How can a binder cover greasy side chains while also satisfying the charges and exposed backbone around them? That is the problem posed by this site on the putative ribosomal N-acetyltransferase YdaF, where strands lie beside helices bearing methionine, leucine and arginine. The binder is a nanobody, numbered sequentially along its chain. Structures and binding outcomes alike come from computation, not experiment.

Target: MVRHLRSEAHAGRMLPFVIEYQGRLVGQLTVAGITWGSMCSGHVGYWVDEAVAGRGVMPTAVAMAVDHCFRTVGLHRVEVCIRPENAPSRRVVEKLGFREEGLRPRYLHIDGAWRDHLVFALTAEEVPEGMLRRWHRSRHRSAPNAGNSGTTGGTGSTGSPGN

Starting nanobody: EVQLVESGGGLVQPGGSLRLSCTASGMTSTFLYMGWYRQAPGNQRELAATISSSGITIYADSVKGRFTISRDKNTVYLQMNSLKPEDTAVYYCHLEEEISEYEVEHYWGQGTQVTVSS

This is the structural model for those sequences.
């Protein structure tokens, strides 16, 4: 397994990364299935340690990887295929604004069966400002805030959408 | 204009260590991420390590456990330990800066040579 992944990386067909936060390994991210020619695409797979889930770590890492794919590697399209029941992974792509393109029935063999996957995708034209910037803006949006809480029975306040 | 000044490259034996530094000057706003790319002759430039403004780091799997990226203000460091011949490359500092609500710019250093050879 490890030797195969490193061999694929040397051939430029796979880009394996590790993610650290506060000095600790907290996840992995791989850009795989890189296909050139008329497609110029790849797919991103990831996992994150449950202890840091919900802190924005994986959305930030995915955003950084997407920027790398579009700006340095030169891919046109990136995909993320996620099992429908994998809510944590779906939240990442939803927070980042990936476009859902549909369902691939029985797409991959996992744990003894062919499993359905949802397809999420982005093209470079959809994020001209960069994915990490888009993500940071959504986290730093003008919060309606906590401060919207200063209204007791007052004006309703709906925050700016953002994330 | 933003300028990136790299230092710390050199010749080292396998198993040795080097520390690269890159200082950004002329910035007018907040960086999004800074990091290091590397390019061996005849190869594509590849990401070695990068750090976001919030401290999340991404490393190529090939440098896991051997390289550590860190930042102090506008300077990013790459501590490279247990160096191998395959780490031989020109290392380029890379920075992405948010210019406005709808515009980012990215910058590259001139490159610093790292050679790992017995």
């Amino acid at each position: 397994m490890v030797r195969h992944l490193r061999s694929e990386a040397h051939a430029g067909r796979m880009l394996p990364f590790v993610i650290e936060y506060q000095g600790r390994l907290v996840g992995q991210l791989t850009v795989a299935g890189i296909t050139w020619g008329s497609m110029c695409s790849g797919h991103v797979g990831y996992w994150v340690d449950e202890a840091v889930a919900g802190r924005g770590v994986m959305p930030t890492a995915v955003a950084m990887a997407v920027d790398h794919c579009f700006r340095t590697v030169g891919l046109h399209r990136v995909e993320v295929c996620i099992r429908p029941e994998n809510a944590p992974s779906r939240r990442v792509v939803e927070k980042l604004g990936f476009r859902e393109e549909g369902l691939r029935p029985r797409y991959l063999h996992i744990d003894g069966a062919w499993r359905d996957h949802l397809v999420f995708a982005l093209t470079a034209e959809e994020v001209p400002e960069g994915m990490l910037r888009r993500w940071h803006r959504s986290r730093h949006r003008s919060a309606p805030n906590a401060g919207n809480s200063g209204t007791t029975g007052g004006t309703g306040s709906t925050g700016s959408p953002g994330n | 204009e933003v300028q990136l000044v790299e230092s710390g490259g050199g010749l080292v034996q396998p198993g040795g260590s080097l520390r690269l530094s890159c200082t950004a000057s002329g910035m007018t706003s907040t960086f999004l991420y800074m990091g290091w790319y590397r390019q061996a002759p005849g190869n594509q430039r590849e990401l070695a390590a990068t750090i976001s403004s919030s401290g999340i780091t991404i490393y190529a799997d090939s440098v896991k456990g051997r390289f550590t990226i860190s930042r102090d203000k506008n300077t990013v460091y790459l501590q490279m330990n247990s160096l191998k011949p395959e780490d031989t490359a020109v290392y380029y500092c890379h920075l992405e800066e948010e210019i406005s609500e709808y515009e980012v710019e990215h910058y590259w250093g001139q490159g610093t040579q790292v050679t790992v050879s017995s």

Each trial makes replacements in the nanobody and is compared with the reference, the best design so far.

What happens with L32G+S52W+Y59R, spanning CDR1 and CDR2? The combination is expected to reduce affinity. W52 reaches beyond target M64 to L132 and H136, and R59 forms a salt bridge with target E20, but G32 loses leucine's packing against target R133. Two hydrogen bonds elsewhere also go, and no single replacement can be blamed.

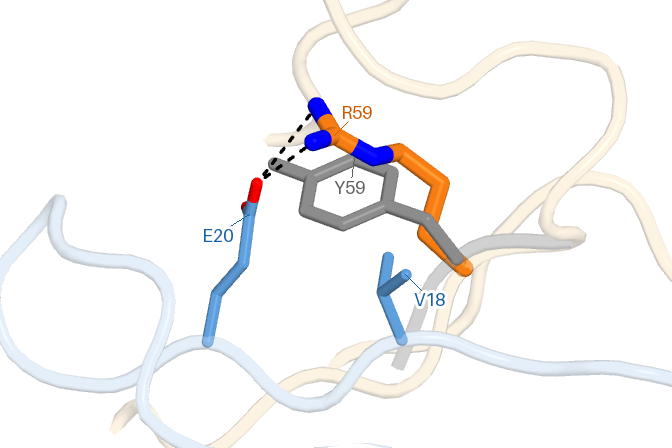
Y59R beside target V18 and E20, with the old side chain gray, the new one orange and target residues blue. Dashes in these pictures mark polar contacts in a single prediction; the text follows the consensus of the predictions, so the two can differ.

How does Y59W fare alone? It is predicted to boost binding and becomes the reference. Tryptophan keeps the backbone hydrogen bond and packing with target V18, while exchanging packing on target E20 for a hydrogen bond. That bond may supply the gain, though neighboring contacts shift too.

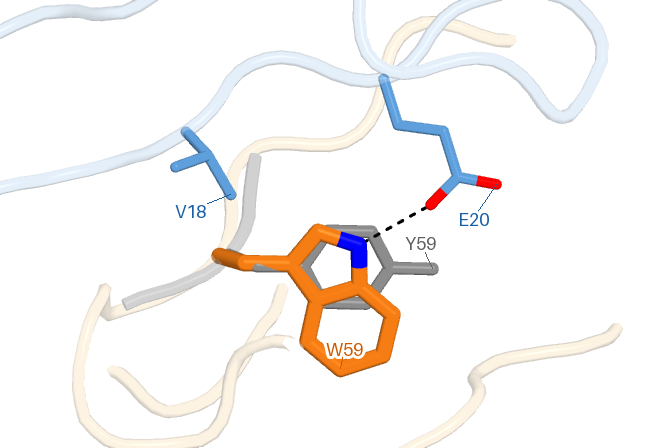
Y59W with target V18 and E20.

Next door in CDR2, what does I58V do? Removing this one carbon is expected to hurt badly. Valine still meets target A61 and M64 and even adds F17, so the contacts do not explain the loss. Isoleucine may simply fill this hydrophobic space better.

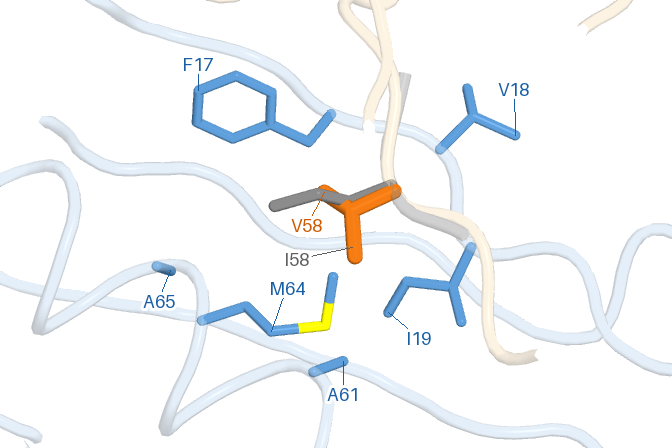
I58V among target F17, V18, I19, A61, M64 and A65.

What about Y33D in CDR1? It is predicted to diminish binding sharply. Tyrosine lay against target M64, D67 and L132 and hydrogen-bonded to D67, whereas aspartate retains only L132. A negative charge is probably unwelcome among greasy side chains and near another aspartate.

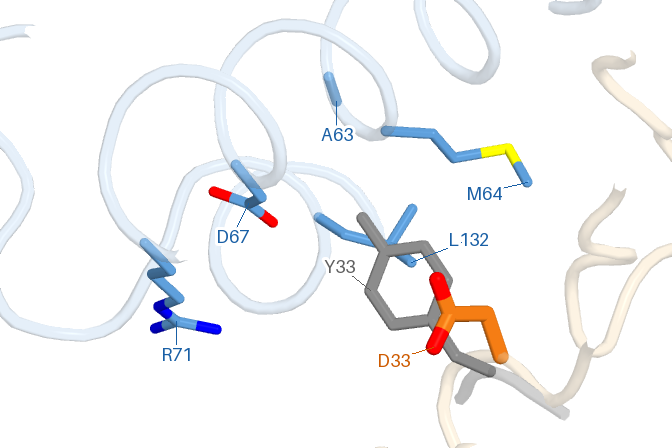
Y33D near target A63, M64, D67, R71 and L132.

What follows from S52Y in CDR2? Affinity is expected to be reduced. Serine touched only target M64; tyrosine adds T60, L132 and a hydrogen bond to H136. However, binder Y33 loses its hold on target M64 and D67, suggesting that the new ring crowds its neighbor.

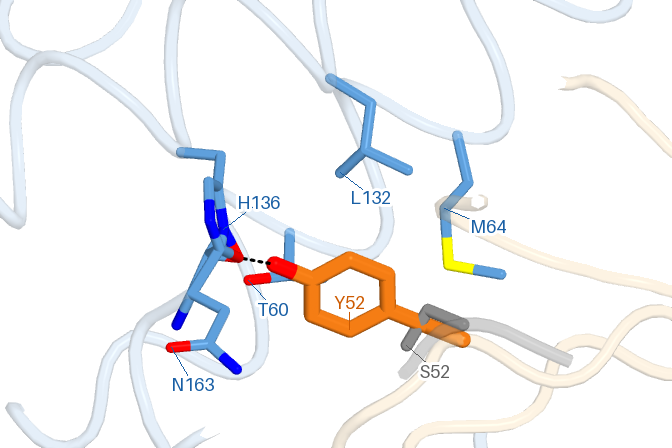
S52Y with target T60, M64, L132, H136 and N163.

Does I51K+E96N, in CDR2 and CDR3, change the picture? It is expected neither to help nor to hurt, so the reference stays. Position 51 only grazes target M64 either way. N96 gives up the salt bridge to target R71, but binder H106 gains a hydrogen bond to that arginine, perhaps compensating.

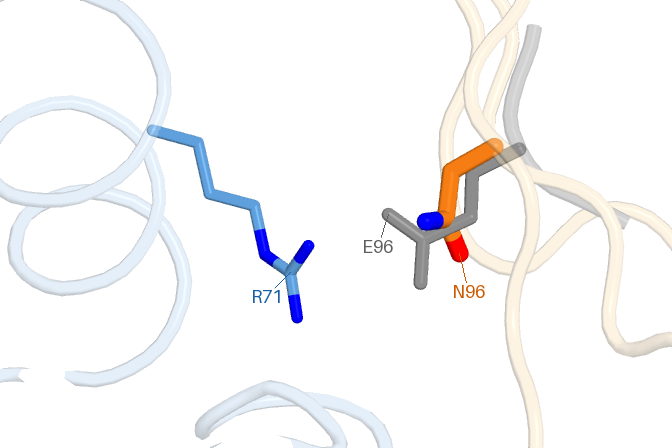
E96N beside target R71.

And T57K in CDR2? Predicted binding is essentially unchanged, and threonine stays. Lysine preserves the backbone hydrogen bond with target E20 and adds packing and a salt bridge there. The charge pair may earn little because both partners must give up contact with water.

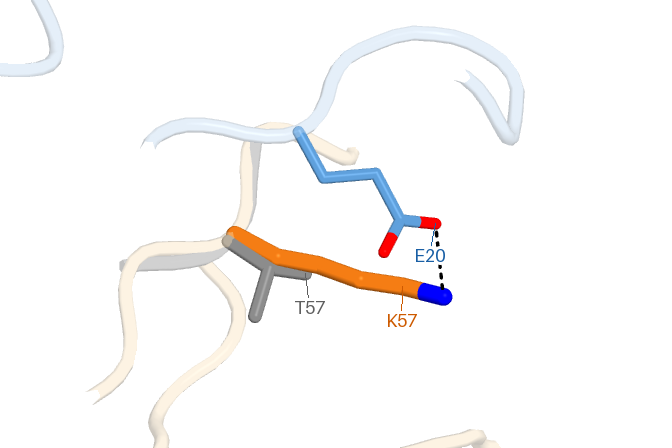
T57K beside target E20.

What comes of Y33L+E96D? The pair is expected to enhance affinity and becomes the reference. L33 keeps only target L132 from tyrosine's partners, D96 maintains the salt bridge to target R71, and binder H106 gains a hydrogen bond to R71. Since aspartate at 33 had the same lone partner, leucine's nonpolar character plausibly matters, although neither replacement is tested alone.

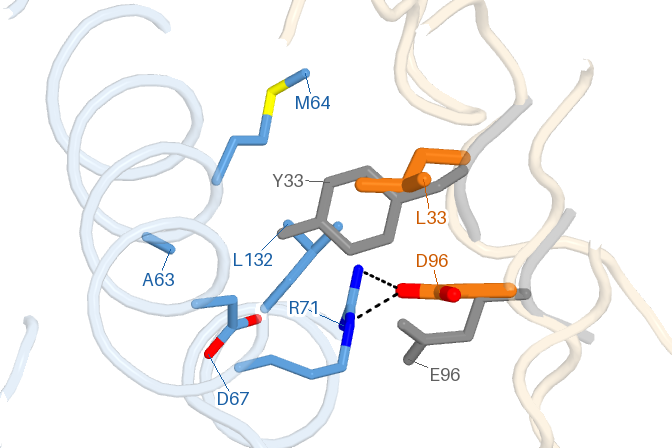
Y33L+E96D with target A63, M64, D67, R71 and L132.

How does L33R+G55T+H106G, touching all three CDRs, compare? It is expected to hurt severely. R33 contacts target M64 as well as L132, T55 remains peripheral, and G106 loses both packing and hydrogen bonding with target R71. Binder E101 also loses a salt bridge to target R137. Charge in the greasy patch and the missing histidine are both possible causes.

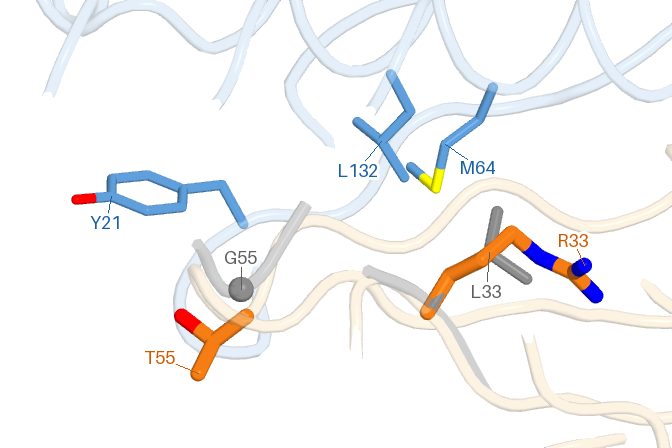
L33R and G55T near target Y21, M64 and L132, with the old binder laid onto the new pose.

Within CDR2, what does S52A+T57A+W59Y bring? It is predicted to boost binding, and all three replacements enter the reference. A52 still rests on target M64, and A57 keeps the backbone bond with target E20. The restored Y59 holds target V18 and now both packs against and hydrogen-bonds to E20. These modest contact changes do not reveal which replacement earns the gain.

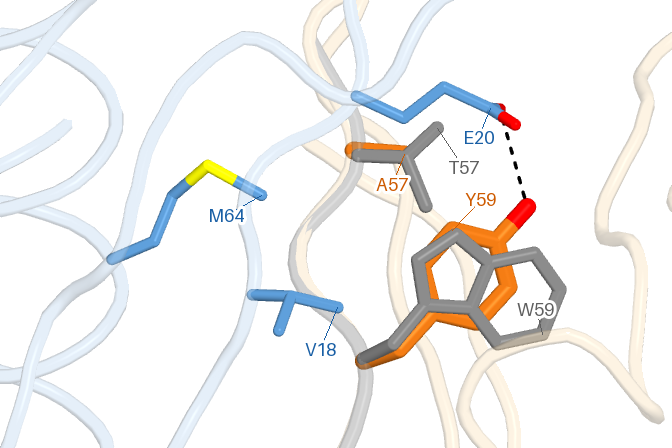
W59Y and T57A with target V18, E20 and M64.

Does Y102H in CDR3 matter? No real change in affinity is expected, and tyrosine stays. Either ring merely brushes target E129 and R133, so there seems little to gain or lose.

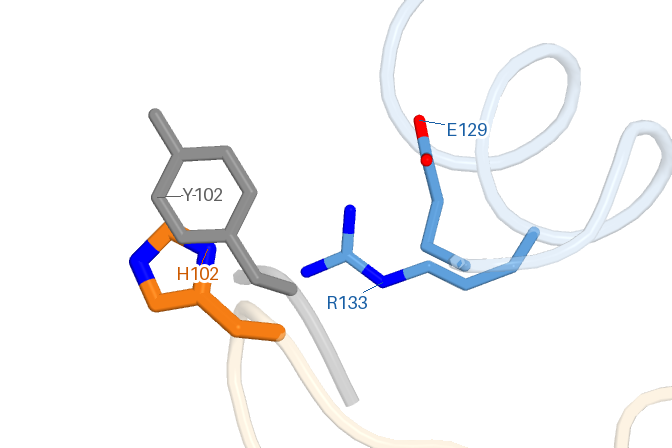
Y102H near target E129 and R133.

What is the effect of L32T+A52K+Y59S? It is predicted to diminish binding greatly, and the model cannot place this variant with confidence. In the reference, L32 meets target R133 and H136, A52 meets M64, and Y59 meets V18 and E20. Shrinking two contact residues while putting a long, charged chain at 52 may be too disruptive, but the new contacts are unknown.

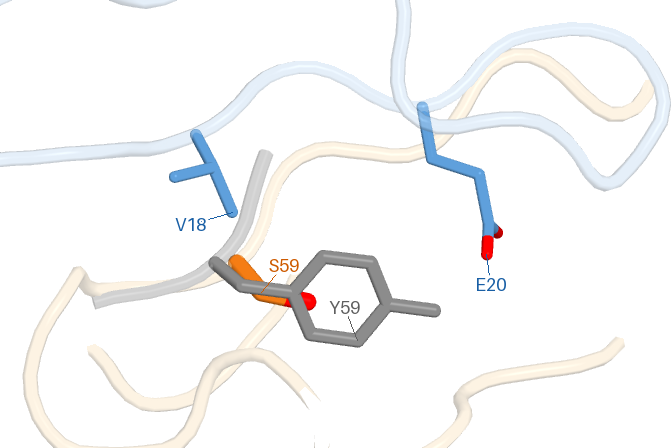
Y59S by target V18 and E20, with the variant laid onto the earlier design's pose.

How about Y59I+E101D+E103Q, in CDR2 and CDR3? Expected affinity stays about level, so none is kept. I59 retains the backbone bond to target V18 and packing on E20, but loses V18 packing and the E20 hydrogen bond. D101 keeps its backbone bond to target R133 while leaving R137, and Q103 loses only a glancing touch on R133. The surviving backbone bonds may be what counts.

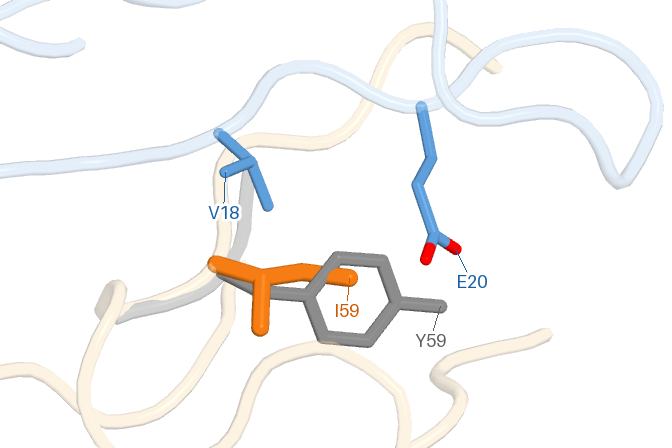
Y59I with target V18 and E20.

Does Y102R behave differently from histidine at that position? It too is predicted to leave binding much as it is, and is not kept. Arginine only skims target E129 and R133, forming no salt bridge with the glutamate.

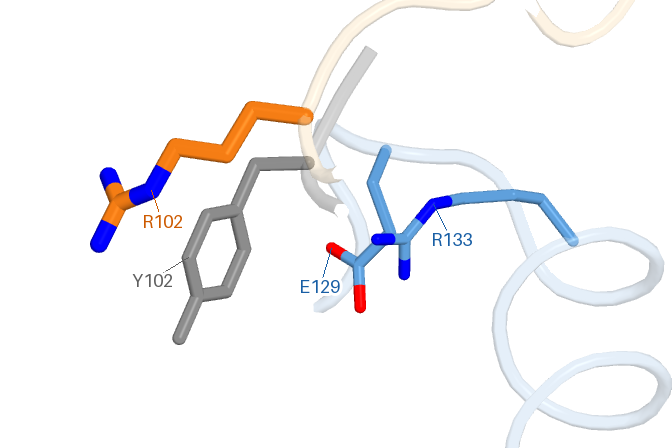
Y102R near target E129 and R133.

What do the CDR2 replacements I51L+A57H do? They are expected to make little difference, and the reference stands. L51 remains at the fringe of target M64, while H57 adds a hydrogen bond to target E20 alongside the backbone one. As with lysine at 57, an extra polar contact brings no evident reward.

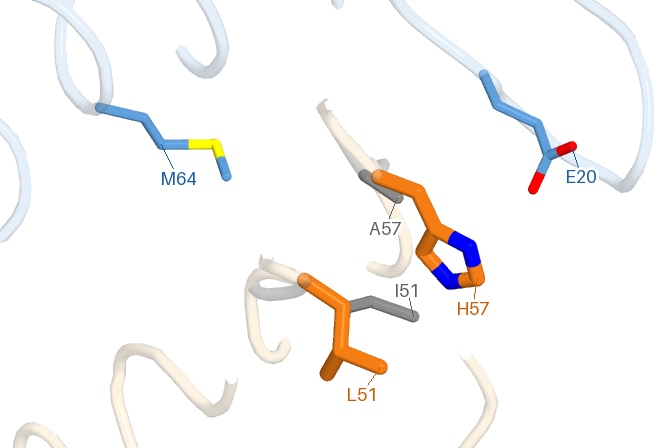
A57H and I51L with target E20 and M64.

What results from T50L+Y59F, also in CDR2? Predicted binding holds roughly steady, so neither is adopted. Position 50 hardly reaches target M64 before or after. F59 keeps the backbone bond and packing on target V18 and E20 but lacks the hydrogen bond to E20, which therefore looks dispensable here.

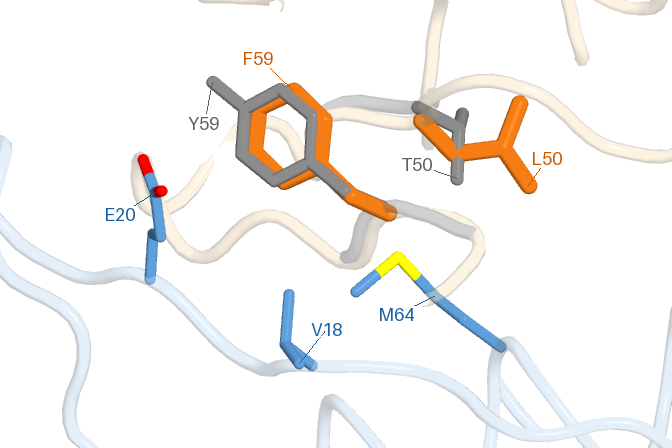
Y59F and T50L with target V18, E20 and M64.

The best design overall carries Y33L+S52A+T57A+E96D, with position 59 back at its original tyrosine. Its interface is modelled confidently, and it is predicted to bind far better than the starting nanobody.

Final nanobody: EVQLVESGGGLVQPGGSLRLSCTASGMTSTFLLMGWYRQAPGNQRELAATIASSGIAIYADSVKGRFTISRDKNTVYLQMNSLKPEDTAVYYCHLDEEISEYEVEHYWGQGTQVTVSS

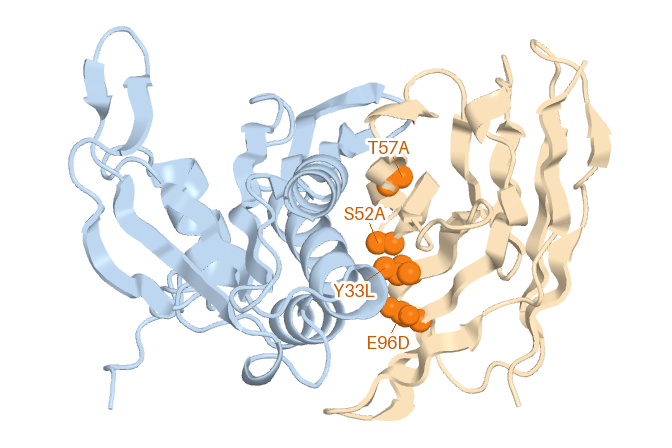
The whole final complex, with the target pale blue, the binder pale orange and side chains that differ from the start as orange spheres.

So what does this target want? Along its strands, the predictions favor backbone pairing, from binder positions 57, 59 and 61 to target E20, V18 and P16. Alanine suffices at 57, while 59 accepts an aromatic or bulky hydrophobic side chain.

Against the helices, they favor isoleucine at binder 58 on target A61 and M64, a small residue at 52 on M64, and an uncharged, hydrophobic one at 33 on L132. Binder Y37, L47 and I56 extend this surface, though they are never varied.

Around the arginines, the favored design sets binder D96 and H106 against target R71, E98 against R133 and R137, and L32 against R133 and H136. Their individual worth is untested.

The predictions argue against trimming binder I58, adding bulk at 52 or placing charge at 33, and they show little return from changing 51 or 102 or from extra polar contacts at 57.